Researcher: How does a binder grip a site where charged arginines crowd around small nonpolar patches on a helix and nearby loops? The target is a helix-turn-helix protein from Pseudoxanthomonas, and the binder is a nanobody.

The target sequence is: MKATMAIRIRRARVGASLTQTQLADQLDVHRSAVPQWEREPGGTHPSVGHLSQIAVATKVAFEWLATGRGAEHAPAQPAHDARVYAANELEAGCLDALRRVPARKQTVICKLLDELTRKR

The starting nanobody is: DVQLVESGGGLVQPGGSLRLSCAYSGSISSILIVDWYRQAPGKERELVAGIEFGASPPADSTNYADSVKGRFTISRDSAKNTVYLQMNSLKPEDTAVYYCNAFVYVRGRSYEYWGQGTQVTVSS

Modeller: It has to cover those patches while compensating any charges it takes out of water. All structures and binding outcomes here are computed, with no experiment behind them. Numbering runs sequentially along each chain, not by an antibody scheme.

Researcher: The first trial changes the binder's Leu32 to Val in CDR1 and Gly108 to Ser in CDR3. What happens?

Modeller: It is predicted to bind worse than the start. Leu32 originally rests against target Val14, while Gly108 only grazes target His73. The variant has no reliable placement, and neither change can be blamed alone.

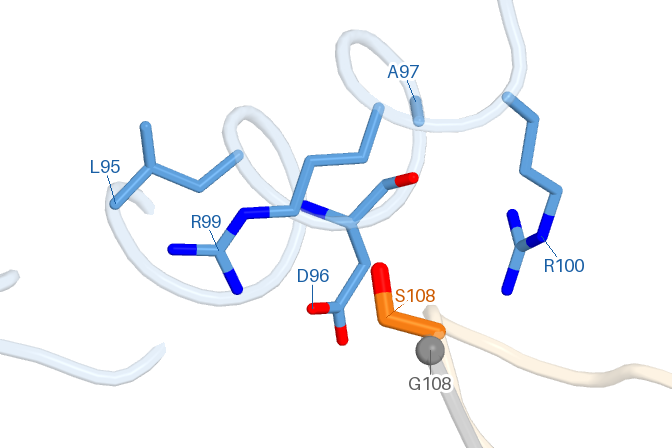
Gly108 to Ser is overlaid on the earlier pose near target Leu95, Asp96, Arg99 and Arg100, with old side chains gray, new ones orange and target residues blue. The close-ups each come from a single predicted structure, whose polar contacts are dashed; the description keeps to bonds found in a majority of the models.

Researcher: What about Leu32 to Asn alone?

Modeller: Predicted binding is weaker than the start's. A short polar amide probably covers target Val14 less well than leucine does, though the new contacts are uncertain.

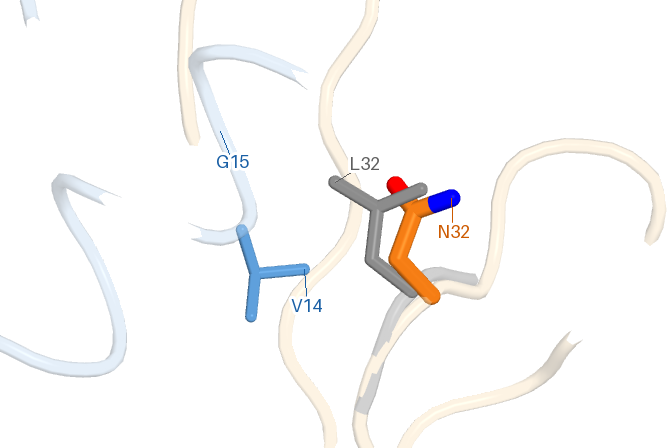
Leu32 to Asn is overlaid on the earlier pose beside target Val14 and Gly15.

Researcher: And Ala55 to Ser, in CDR2?

Modeller: It is inferior by the score, so the start remains the running best. Ala55 has no consistent target contact and the variant docks uncertainly, so contacts do not explain this result.

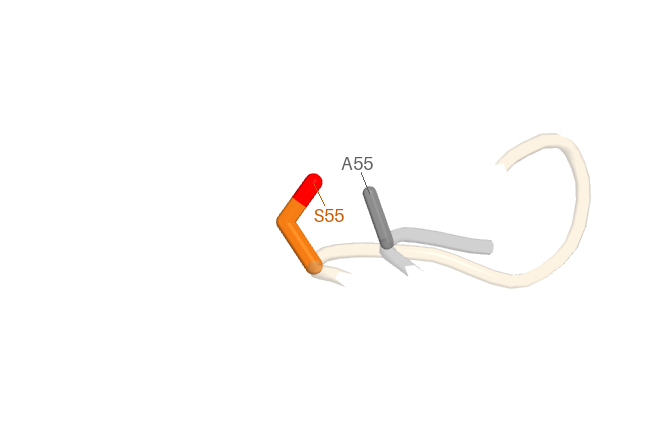
Ala55 to Ser is shown with no target residue close enough to draw.

Researcher: How does Leu32 to Lys fare, together with Tyr105 to His in CDR3?

Modeller: The pair is predicted to bind better, and both changes carry forward. Lys32 keeps leucine's contact with target Val14, plausibly through its hydrocarbon stem. Where Tyr105 lies against target His73, His105 sits on target Gly15 and hydrogen-bonds to its backbone, which glycine leaves accessible.

Elsewhere, binder Asn63 and Ser110 gain hydrogen bonds to target Arg10 and His73 respectively, and binder Glu52 is no longer near the like charge of target Glu38. The credit cannot be divided between the changes.

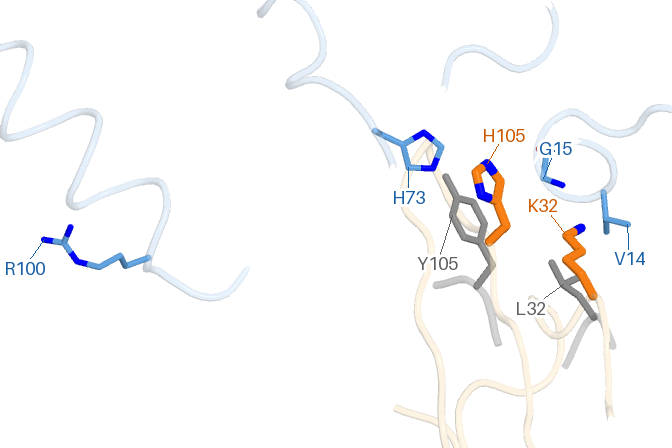
Leu32 to Lys and Tyr105 to His appear with target Val14, Gly15, His73 and Arg100.

Researcher: What does Ile33 to Phe do in CDR1?

Modeller: Predicted binding is far weaker than the running best's. Ile33 nestles among target Arg10, Arg11 and Val14. No dependable complex emerges with phenylalanine, suggesting that its ring is too bulky there.

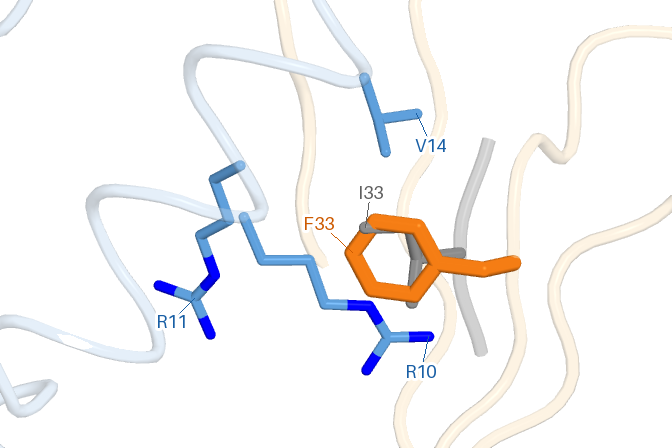
Ile33 to Phe appears among target Arg10, Arg11 and Val14.

Researcher: And Glu112 to Gly, in CDR3?

Modeller: That is far inferior by the score. Glu112 forms a salt bridge with target Arg11. Glycine removes the charge and may loosen the loop, either of which could explain why the variant has no settled position.

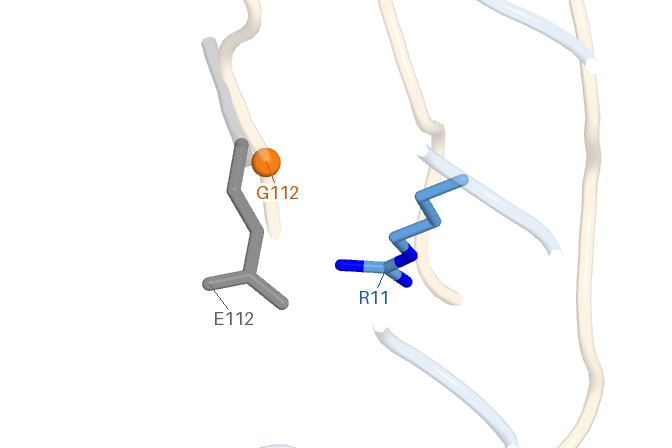
Glu112 to Gly is shown beside target Arg11.

Researcher: In the same loop, what about Phe103 to Ile?

Modeller: It is predicted to bind much worse. Phe103 lies against target Arg11, and aromatic faces suit arginine's flat, positive end. Losing the ring may be the cost, although isoleucine's own contacts are unresolved.

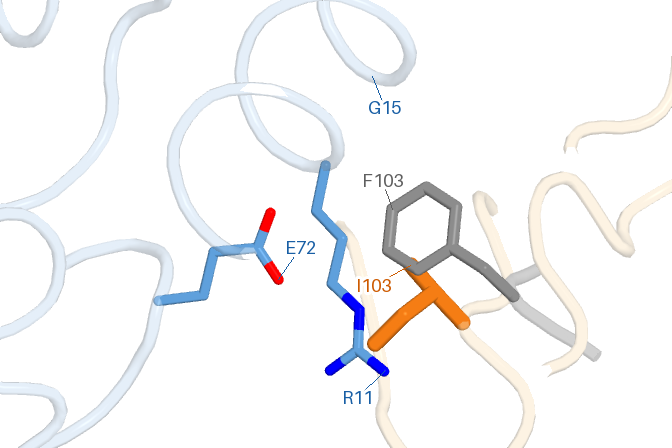
Phe103 to Ile appears with target Arg11, Gly15 and Glu72.

Researcher: What comes of Ile33 to Tyr, with Glu52 to Val in CDR2?

Modeller: Much weaker predicted binding, with no trustworthy arrangement of the chains. Glu52 forms a salt bridge with target Arg13 and touches target Val14. Valine cannot supply that charge, and tyrosine may crowd Ile33's niche, but the trial does not separate these effects.

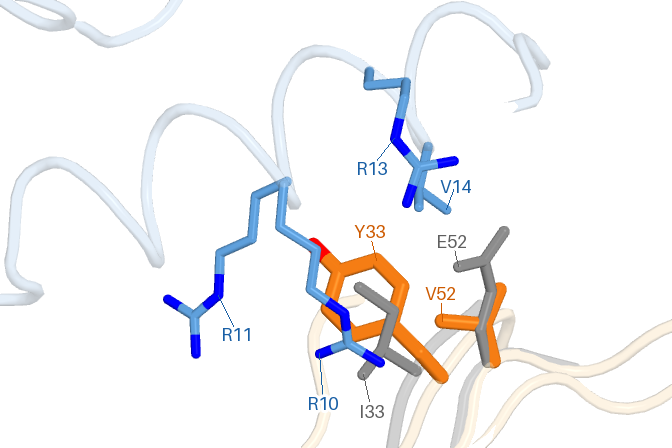
Ile33 to Tyr and Glu52 to Val are overlaid on the earlier pose with target Arg10, Arg11, Arg13 and Val14.

Researcher: And Glu52 to Lys, with Ser110 to Pro in CDR3?

Modeller: By the score, this is far inferior. Lysine puts a positive charge where target Arg13 had an acidic partner, and proline lacks the hydroxyl of Ser110, which hydrogen-bonds to target Glu72 and His73. Either could account for the uncertain docking.

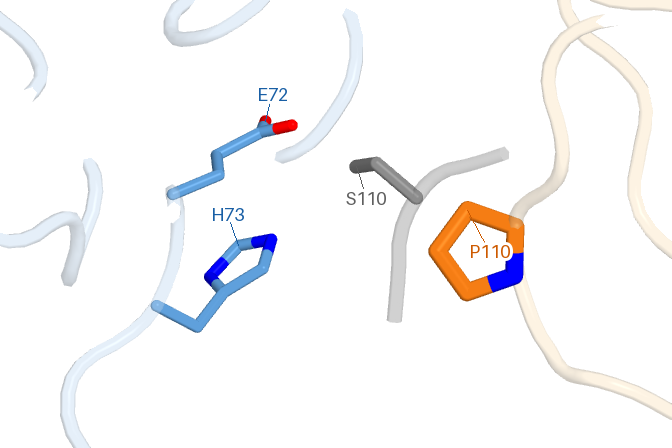
Ser110 to Pro is overlaid on the earlier pose near target Glu72 and His73.

Researcher: How about Asp35 to Tyr in CDR1, with Ser110 to Arg?

Modeller: This pair is predicted to bind far worse. It gives up Asp35's salt bridge to target Arg10 and replaces the small, hydrogen-bonding Ser110 with a long cation. The new contacts are unclear, as is each change's share of the loss.

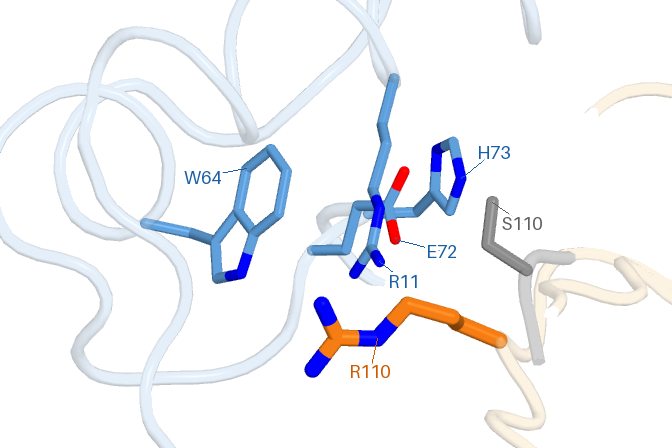
Ser110 to Arg is overlaid on the earlier pose with target Arg11, Trp64, Glu72 and His73.

Researcher: What does Phe103 to Trp do?

Modeller: Predicted binding is far stronger, and this becomes the running best. Phenylalanine contacts target Arg11, whereas tryptophan keeps that contact and reaches target Val14 and Gly15. Its broader ring seems to preserve the aromatic pairing with arginine while covering more of the helix. The gain comes even though binder Ser110 loses its bond to target His73 and binder Glu52 again approaches target Glu38.

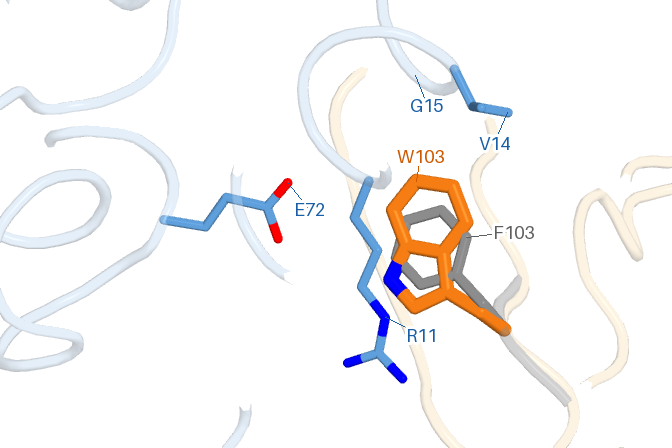
Phe103 to Trp appears with target Arg11, Val14, Gly15 and Glu72, with the old binder overlaid on the new pose.

Researcher: And Gly108 to Ser, now by itself?

Modeller: It is superior by the score and carries forward. Glycine's backbone hydrogen bond to target His73 gives way to serine packing against that residue, perhaps a snugger fit. The same change appears in the first trial, but alongside Val32 and in a different background, so a losing pair need not rule out both its members.

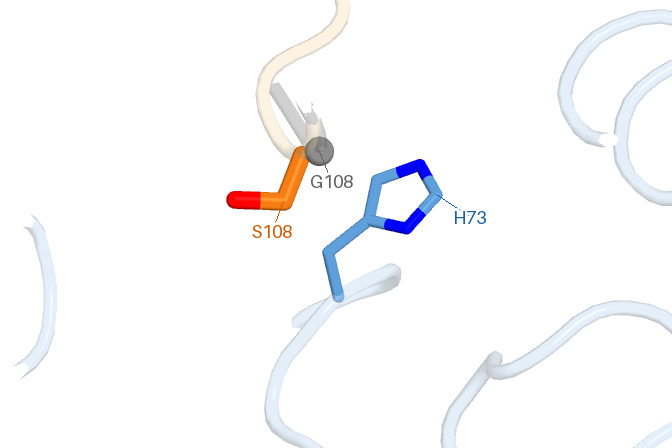
Gly108 to Ser is shown beside target His73.

Researcher: What about Glu52 to Asp?

Modeller: The variant is predicted to bind much worse than the running best. Aspartate keeps the charge but is one carbon shorter, and no convincing complex results. Glutamate's reach toward target Arg13 and Val14 probably matters.

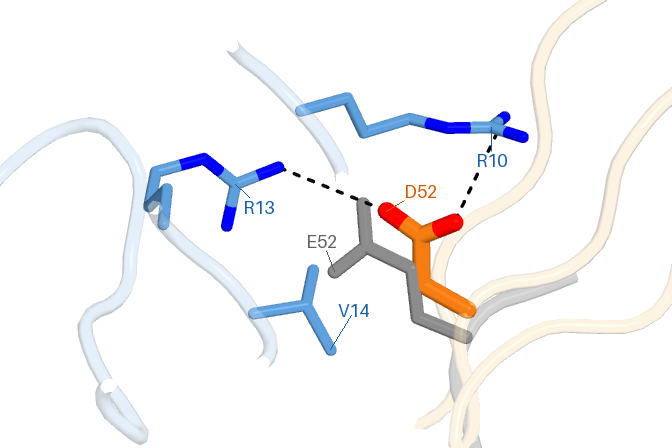
Glu52 to Asp appears with target Arg10, Arg13 and Val14.

Researcher: And Glu52 to Leu?

Modeller: Predicted binding is again far weaker. Leucine could cover target Val14 and avoid repelling target Glu38, but it cannot form the salt bridge to target Arg13, and its placement is unreliable. Together, the variants here suggest a need for both charge and length.

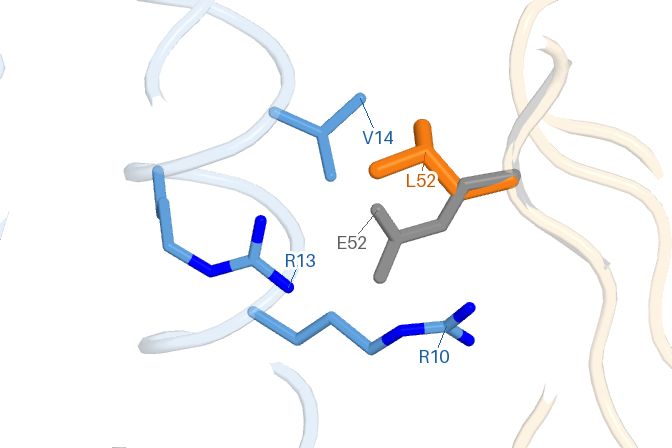
Glu52 to Leu is overlaid on the earlier pose with target Arg10, Arg13 and Val14.

Researcher: How do Asn101 to Gln and Ser108 to Ala fare, both in CDR3?

Modeller: Predicted binding is essentially unchanged, and neither is kept. Gln101 preserves the amide's hydrogen bond to target Arg11, and Ala108 touches target His73 as serine does. Binder Glu112 adds packing against target Arg11 without evident benefit.

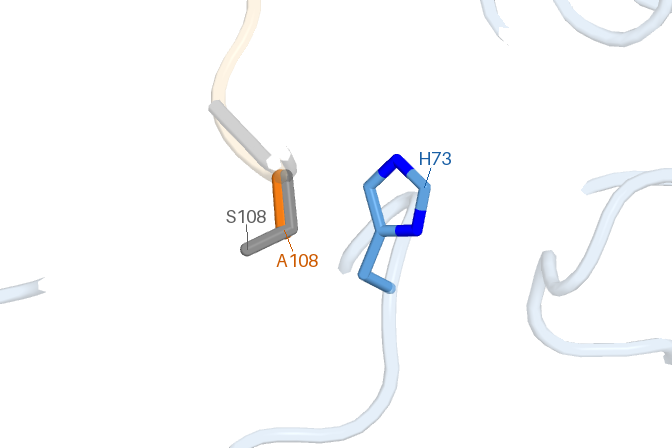
Ser108 to Ala appears beside target His73, with the old binder overlaid on the new pose.

Researcher: What about Trp103 to His with Ser108 to His?

Modeller: That design is far inferior by the score. His103 offers less surface than tryptophan for target Arg11, Val14 and Gly15, while His108 may crowd target His73. Without a firm structure or separate trials, both explanations stay tentative.

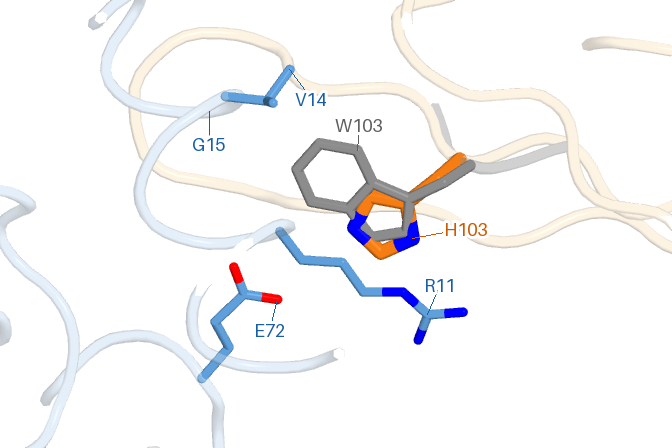
Trp103 to His appears with target Arg11, Val14, Gly15 and Glu72.

Researcher: Which design is best overall?

Modeller: The one combining Leu32 to Lys, Phe103 to Trp, Tyr105 to His and Gly108 to Ser. It is predicted to bind far better than the start, with a confidently modelled interface, although Lys32 is no longer among its steady contacts.

Its sequence is: DVQLVESGGGLVQPGGSLRLSCAYSGSISSIKIVDWYRQAPGKERELVAGIEFGASPPADSTNYADSVKGRFTISRDSAKNTVYLQMNSLKPEDTAVYYCNAWVHVRSRSYEYWGQGTQVTVSS

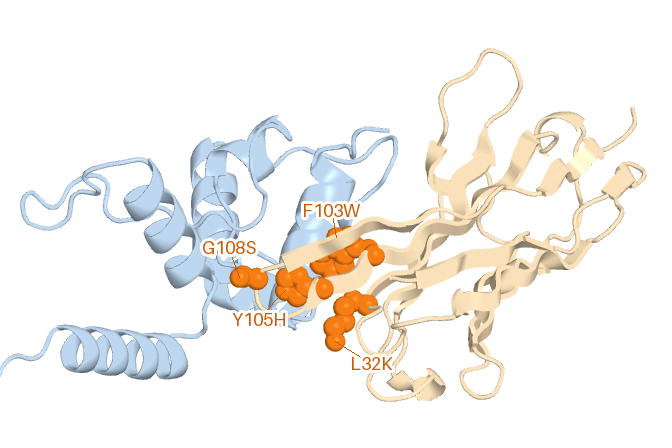
The whole final complex shows the target in pale blue, the binder in pale orange and side chains that differ from the start as orange spheres.

Researcher: So what does this target want from a binder?

Modeller: The predictions favor acidic partners for its arginines: binder Asp35, Glu112, Glu52 and Asp66 pair with target Arg10, Arg11, Arg13 and Arg39 respectively. Against the helix, they favor a compact Ile33 and a broad aromatic Trp103.

Around that core, the favored binder has an amide at 101 for target Arg11, His105 for the backbone of target Gly15, a small side chain at 108 for target His73, and Ser110 for target Glu72. Its framework residues Tyr37, Arg45, Leu47 and Trp114 collectively cover target Met1, Ile7 and Glu40, though no trial tests them.

The predictions argue against removing the binder's tested acids, shortening Glu52, putting asparagine at 32 or an aromatic ring at 33, and shrinking the side chain at 103.